# Designing a minibinder against an Actinomycetes acyltransferase

A phenylalanine stands out at the binding site of this Actinomycetes acyltransferase, projecting from a loop into a cluster of nonpolar side chains on a 91-residue helical minibinder. All structures here, and all gains, losses and ties, are computed rather than measured.

Target sequence: MSSLVRPGVIFRDRKVSIGSGSTVNYRCIFDNRVGVEVGNSVGIGIGVVFLNTDHNTDDPASRAGKSIWGPISVGDGAFIGSGSTILPGVSIGEGCVIGAGAVVTKDCLPHGLYAGTPAKRIRDLPLPSADTERALNVG

Starting binder: MSEEEREALKKGVRKFLRMFVKFLKKIAEEKDKDNLELMLEFLDKAVEGDRQSMFLFLLSVRSFLKSKGFTDKEINVIIGVNRSELEGVMN

This is the structural model for those sequences.
């Protein structure tokens, strides 16, 4: 991924990778100072925000020593609904579906439907069988 | 938004929705083939701004998920993902 410029997509830094077959729709923001890794065949909806940095609101004088940096990863085949915000350090497992407008504050285990602010797992999505997984490994 | 930006948006939304139908295909059975084909037909027209096709696409997804035992709440979350993408290409 040498080119990171897409219509209406903002990259704050060069530490982003986006796997084959994935799409990043209009107006997404990557605050990618320590890394955002997006796997293969991931659908990222309109206006999704990835944050690598969290701020301590208690003491601005300690900002350099209190910054929280967390890379983000998105597993293969995940879908992130429009308007979602992904907080620093979050891993979204493969095959997850994140509902529109969600705020993802914690890791999402694979093959889950997550929604809300903060996002919660509301359903297990069907797992590919061993036979189905073999059929999907070509790529 | 320029015409070039709008066409790029449509391409991205089409790709997103086609990937989503492929995801549904992983849990489909033989009896679902006609419904999945209708989804693809409706999504192509919906991405071009046809609101009736958008409605029919979302209804097809709802019908499919209901047949797989998803609750109305779960279905609303899932189709909301697709609706949000499609609204981006409407008027």
């Amino acid at each position: 991924m040498s080119s990171l410029v897409r219509p209406g997509v903002i990259f704050r830094d060069r530490k982003v990778s986006i796997g084959s077959g994935s799409t990043v729709n209009y107006r997404c923001i990557f605050d990618n100072r320590v890394g955002v890794e997006v796997g293969n065949s991931v659908g990222i909806g309109i206006g999704v925000v990835f944050l690598n940095t969290d701020h301590n609101t208690d003491d601005p004088a300690s900002r350099a020593g209190k910054s929280i940096w967390g890379p983000i990863s998105v597993g293969d085949g995940a879908f992130i609904g429009s308007g979602s915000t992904i907080l620093p350090g979050v891993s979204i497992g493969e095959g997850c579906v994140i509902g529109a407008g969600a705020v993802v504050t914690k890791d999402c285990l694979p093959h889950g439907l997550y929604a809300g602010t903060p996002a919660k797992r509301i359903r297990d999505l069907p797992l590919p069988s061993a036979d189905t997984e073999r059929a999907l490994n070509v790529g | 938004m320029s015409e070039e930006e709008r066409e790029a948006l449509k391409k991205g939304v089409r790709k997103f929705l086609r990937m989503f139908v492929k995801f549904l295909k992983k849990i489909a059975e033989e009896k679902d083939k006609d419904n999945l084909e209708l989804m693809l037909e409706f999504l192509d027209k919906a991405v071009e701004g046809d609101r009736q096709s958008m409605f029919l696409f979302l209804l097809s997804v709802r019908s499919f998920l209901k047949s797989k035992g998803f609750t109305d709440k779960e279905i609303n979350v899932i189709i909301g993902v697709n609706r949000s993408e499609l609204e981006g290409v409407m008027n």

Mutations are always in the binder. Each variant is made from and compared with the baseline, the best design so far.

1. What does alanine in place of Gly88 do? The variant is expected to be a stronger binder and becomes the baseline. Either residue only grazes target Ile46, while binder Lys26 gains a contact with target Pro128. Alanine favors helices more than glycine does, so it may steady helix 4.

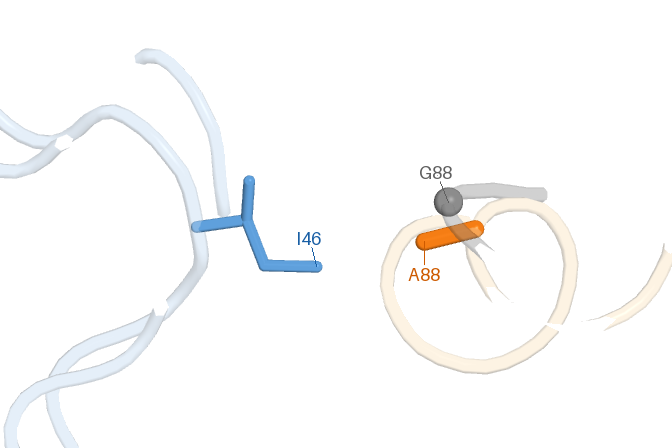
Alanine in place of Gly88 beside target Ile46, with the old residue gray, the new one orange and the target blue. These views use one predicted model apiece and draw its polar contacts as dashes; the description keeps to bonds found in a majority of the models.

2. What about asparagine in place of Phe16, with leucine in place of Ala88? A much weaker binder is expected, so the baseline stays. Phe16, in helix 1, lies against target Thr23, Gly43, Ile44, Gly45 and Phe79. The variant cannot be placed reliably on the target. Losing the broad ring is a plausible cause, but the bulkier leucine may contribute.

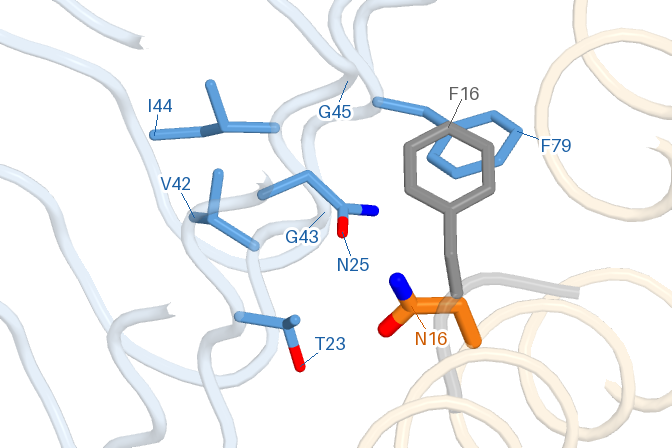
Asparagine in place of Phe16, with target Thr23, Gly43, Ile44, Gly45 and Phe79.

3. How do arginine in place of Leu59 and leucine in place of Asn82 fare? This variant is expected to be a much stronger binder, and both mutations are kept. Neither position, in helices 3 and 4 respectively, touches the target consistently before or after. Binder Phe20 gains a contact with target Val97, but the contacts do little to explain so large a gain.

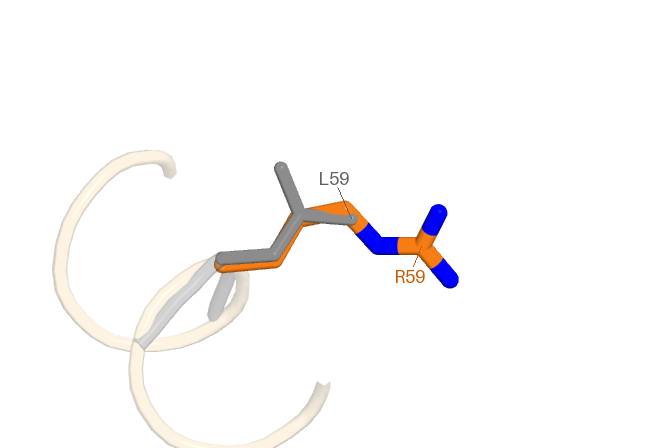
Arginine in place of Leu59, with no target residue near enough to show.

4. What happens with glutamine in place of Phe16? It is expected to give a much weaker binder and is dropped. Glutamine hydrogen-bonds to target Thr23 and the backbone of Gly21 and Val42, but no longer covers Gly43 through Gly45. Binder Lys15 and Met19 also lose contacts. The new bonds apparently cannot replace a flat ring lying on this glycine-rich surface.

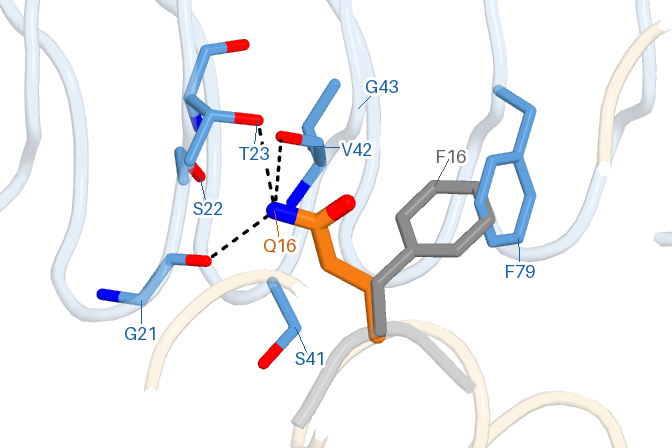
Glutamine in place of Phe16, with the old binder overlaid on the new pose, near target Gly21, Thr23, Val42 and Phe79.

5. What comes of aspartate in place of Ala8, alanine in place of Ile27 and aspartate in place of Glu29? The result is expected to be a stronger binder, and all three carry forward. In helix 1, Asp8 retains the contacts with target Arg6 and Pro7 and adds a salt bridge to Arg6. Ala27 gives up target Pro126, binder Lys26 loses its packing against Pro128, and loop position 29 still has no lasting contact. The charge pair may explain the gain, though it is not tested alone.

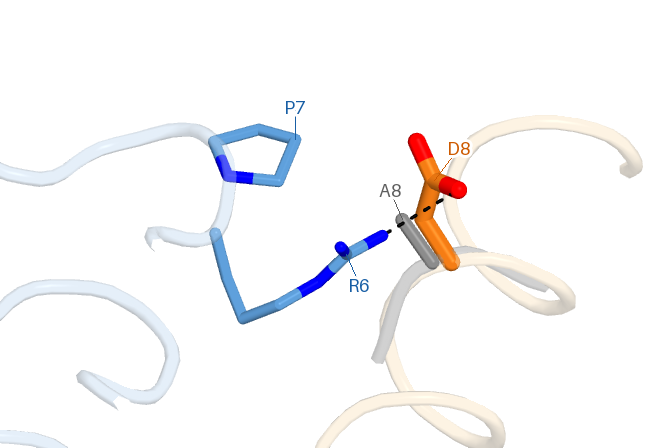
Aspartate in place of Ala8, with target Arg6 and Pro7.

6. What about proline in place of Glu5, isoleucine in place of Leu9 and aspartate in place of Glu74? A much weaker binder is expected, and none is kept. In helix 4, the shorter Asp74 holds the salt bridge to target Arg123 but loses Leu113. Ile9 keeps target Tyr26 but loses Ile46. Position 5 still only brushes Tyr26, although proline could disturb helix 1. Any of the three might contribute.

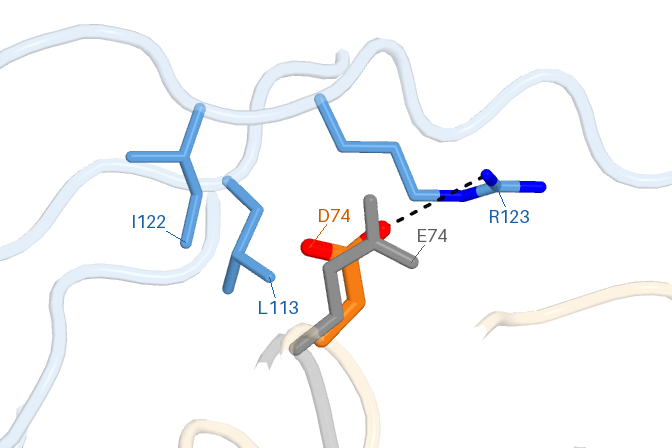
Aspartate in place of Glu74, with target Leu113, Ile122 and Arg123.

7. How does isoleucine in place of Glu85 fare? The variant is expected to be a much weaker binder and is set aside. From helix 4, glutamate hydrogen-bonds to target Asn25, Ser82 and the backbone of Ile46. Isoleucine keeps only a nonpolar contact with Ile46, and binder Phe16 loses target Thr23. This patch seems to need hydrogen-bond acceptors.

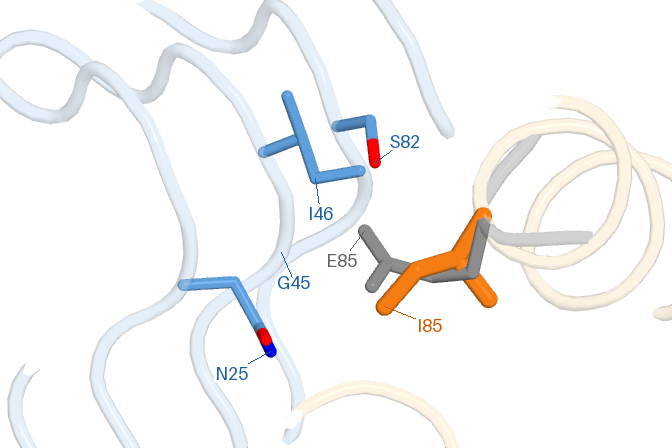
Isoleucine in place of Glu85, with target Asn25, Gly45, Ile46 and Ser82.

8. What follows from asparagine in place of Asp8, glutamate in place of Phe55 and aspartate in place of Glu74? The expected result is a weaker binder, so the baseline stands. Neutral Asn8 loses the salt bridge to target Arg6, and Asp74 again misses target Leu113. Position 55, in helix 3, has no stable target contact either way. Both losses may matter, but their effects cannot be separated.

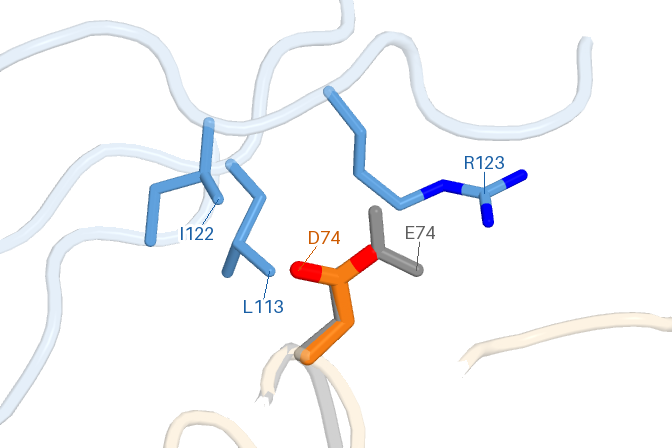
Aspartate in place of Glu74, beside target Leu113, Ile122 and Arg123.

9. What does valine in place of Ile78 do? Binding is expected to be about the same, and isoleucine stays. Both branched side chains reach target Leu113 from helix 4, so the extra carbon appears dispensable.

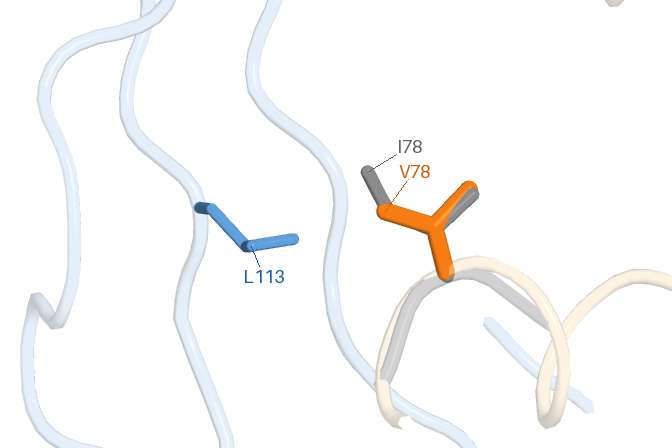
Valine in place of Ile78, with target Leu113.

10. And arginine in place of Lys26? The variant is expected to be a comparable binder and is not adopted. From helix 1, lysine merely skims target Leu127, Pro128 and Ser129, and arginine finds no regular partner. With the charge preserved, there is probably little to lose.

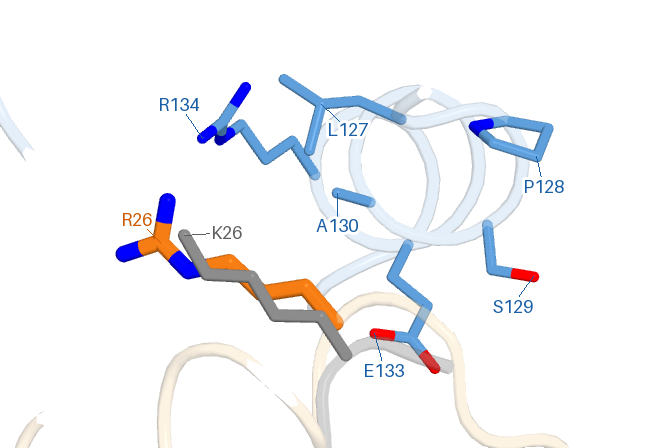
Arginine in place of Lys26, near target Leu127, Pro128 and Ser129.

11. What happens with glutamate in place of Lys68? This is expected to be a much weaker binder, so lysine remains. Both residues, in helix 3, make only marginal contact with target Arg123. Elsewhere, binder Met1 loses target Tyr26, and binder Lys15 loses its hydrogen bond to target Ser22. The charge reversal may shift the binder, but local contacts do not explain the drop.

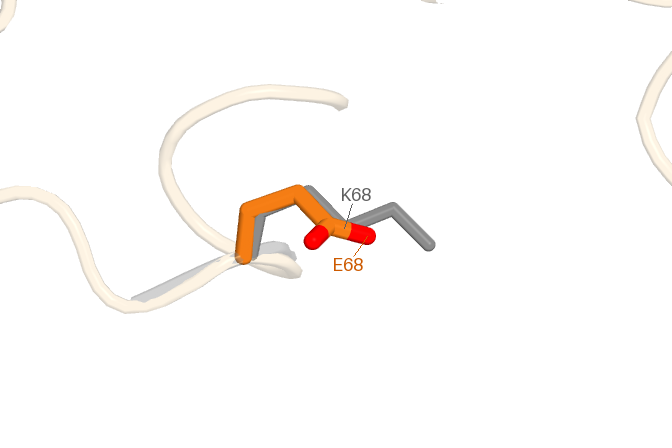
Glutamate in place of Lys68, with no target residue near enough to show.

12. How do valine in place of Lys15, lysine in place of Phe20 and leucine in place of Val77 fare? A much weaker binder is expected, and all are discarded. In the baseline, Lys15 hydrogen-bonds to the target backbone at Ser2 and Ser22, Phe20 meets target Phe79 and Val97, and Val77 fits against target Leu113, Ala115 and Ile122. No trustworthy bound arrangement emerges for the variant. Lost bonds, a charge in a nonpolar cluster and crowding are all possible causes.

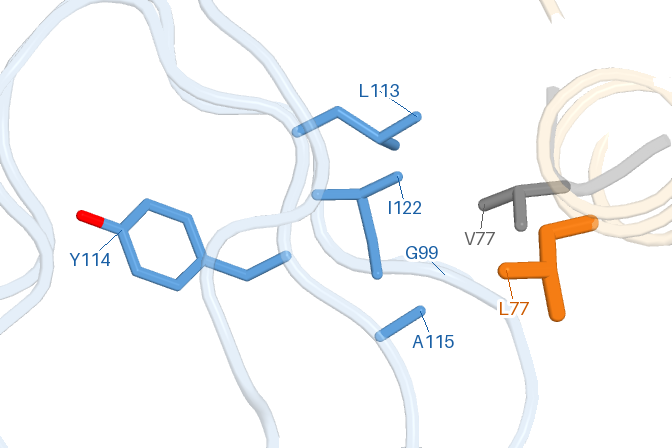
Leucine in place of Val77, with target Leu113, Ala115 and Ile122.

13. What about methionine in place of Leu9? It is expected to bind about equally well, and leucine stays. Methionine keeps target Tyr26 but loses Ile46, suggesting that this lost contact alone does not explain variant 6.

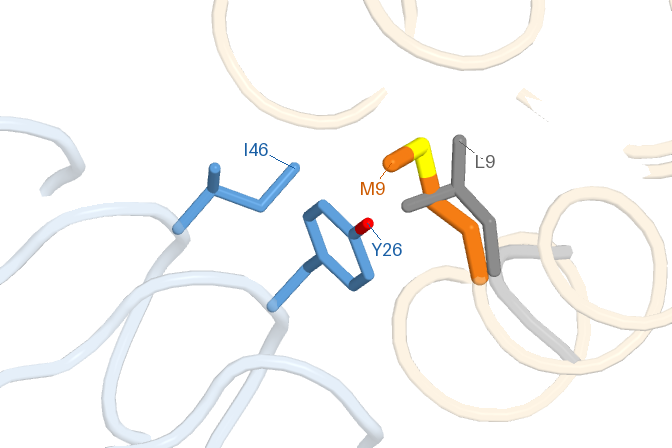
Methionine in place of Leu9, with target Tyr26 and Ile46.

14. What comes of tyrosine in place of both Gly12 and Met19? The variant is expected to be a much weaker binder and is dropped. Along helix 1, the Gly12 backbone hydrogen-bonds to target Asn25, while Met19 rests against target Ser41, Val42 and Phe79. The variant's placement is uncertain, but large rings may not fit where the helix lies so close.

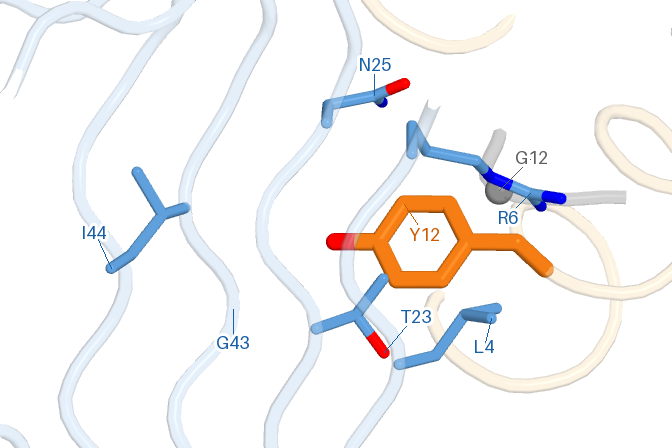
Tyrosine in place of Gly12, near target Leu4, Arg6, Thr23 and Asn25.

15. What do asparagine in place of Ser84 and glutamine in place of Glu85 do? A weaker binder is expected, and neither is kept. Position 84 still only grazes target Ser82 and Ala100. Gln85 preserves the hydrogen bonds to target Ser82 and Ile46 but loses Asn25 and Gly45. Together with variant 7, this suggests that the patch prefers a carboxylate, though Asn84 may contribute.

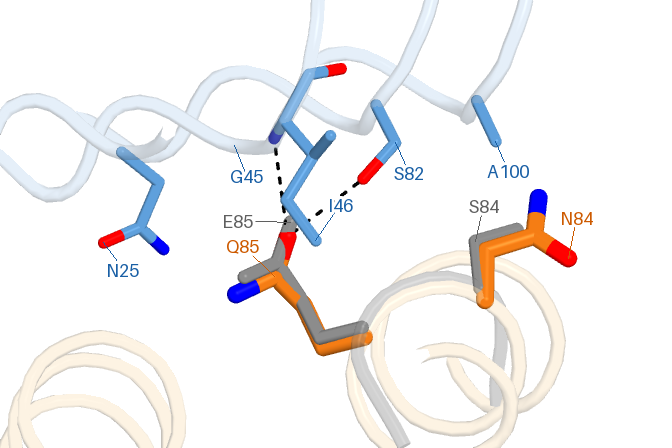
Glutamine in place of Glu85 and asparagine in place of Ser84, with target Asn25, Gly45, Ile46, Ser82 and Ala100.

16. What about tyrosine in place of Gly12, with glutamate in place of Gly69? This is expected to be a much weaker binder, and the baseline holds. Tyr12 reaches target Leu4, Val5 and Arg6 but loses the bond to Asn25. Binder Asp8 loses its backbone bond to target Arg6 and its contact with Pro7, and binder Glu85 loses target Gly45. Loop position 69 remains at the fringe of target Arg123. Tyrosine may wedge helix 1 away, although replacing a flexible loop glycine could also hurt.

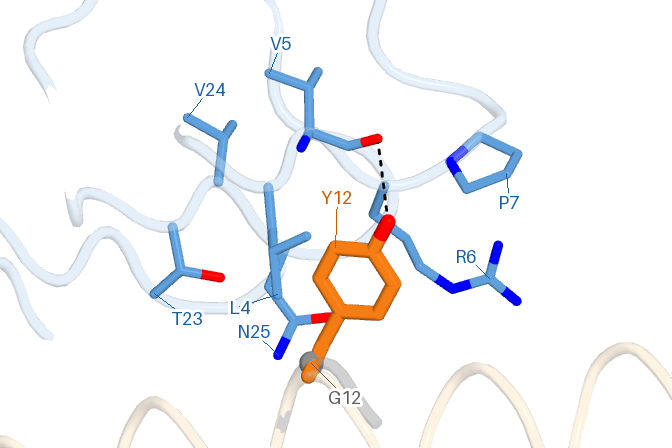
Tyrosine in place of Gly12, near target Leu4, Val5, Arg6, Pro7 and Asn25.

The best design is variant 5, which is expected to be a much stronger binder than the start. It carries the new residues Asp8, Ala27, Asp29, Arg59, Leu82 and Ala88, and its interface is predicted with confidence.

Final binder: MSEEEREDLKKGVRKFLRMFVKFLKKAADEKDKDNLELMLEFLDKAVEGDRQSMFLFLRSVRSFLKSKGFTDKEINVIIGVLRSELEAVMN

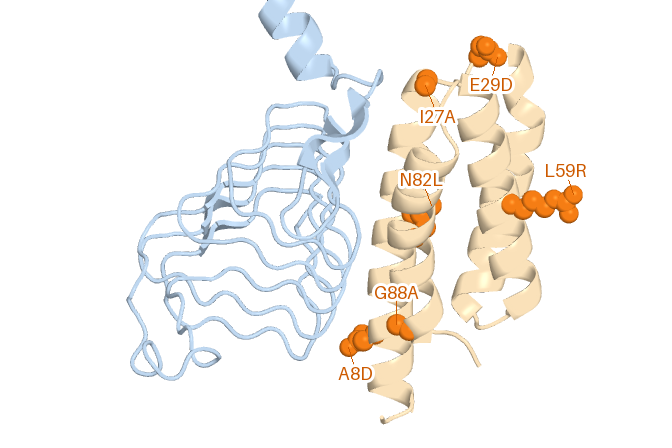
The final complex, with the target pale blue, the binder pale orange and side chains that differ from the start as orange spheres.

For this target, the predictions favor a nonpolar face on binder helix 1: Phe16 lying over target Gly43 through Gly45, and Met19, Phe20 and Phe23 gathered around target Phe79. Helix 4 adds branched side chains at 77, 78 and 81, with valine serving about as well as isoleucine at 78. Around this core, the favored polar pairings are binder Glu85 with target Asn25, Ser82 and the Ile46 backbone and, less certainly, binder Asp8, Lys15 and Glu74 with target Arg6, Ser22 and Arg123 respectively.

Single mutations argue against glutamine at binder position 16, isoleucine at 85 and glutamate at 68. Combined mutations also caution against bulk at 12 and a shorter acid at 74. Positions with little or no target contact matter too: the predictions favor keeping Ala88 and the pair Arg59 and Leu82.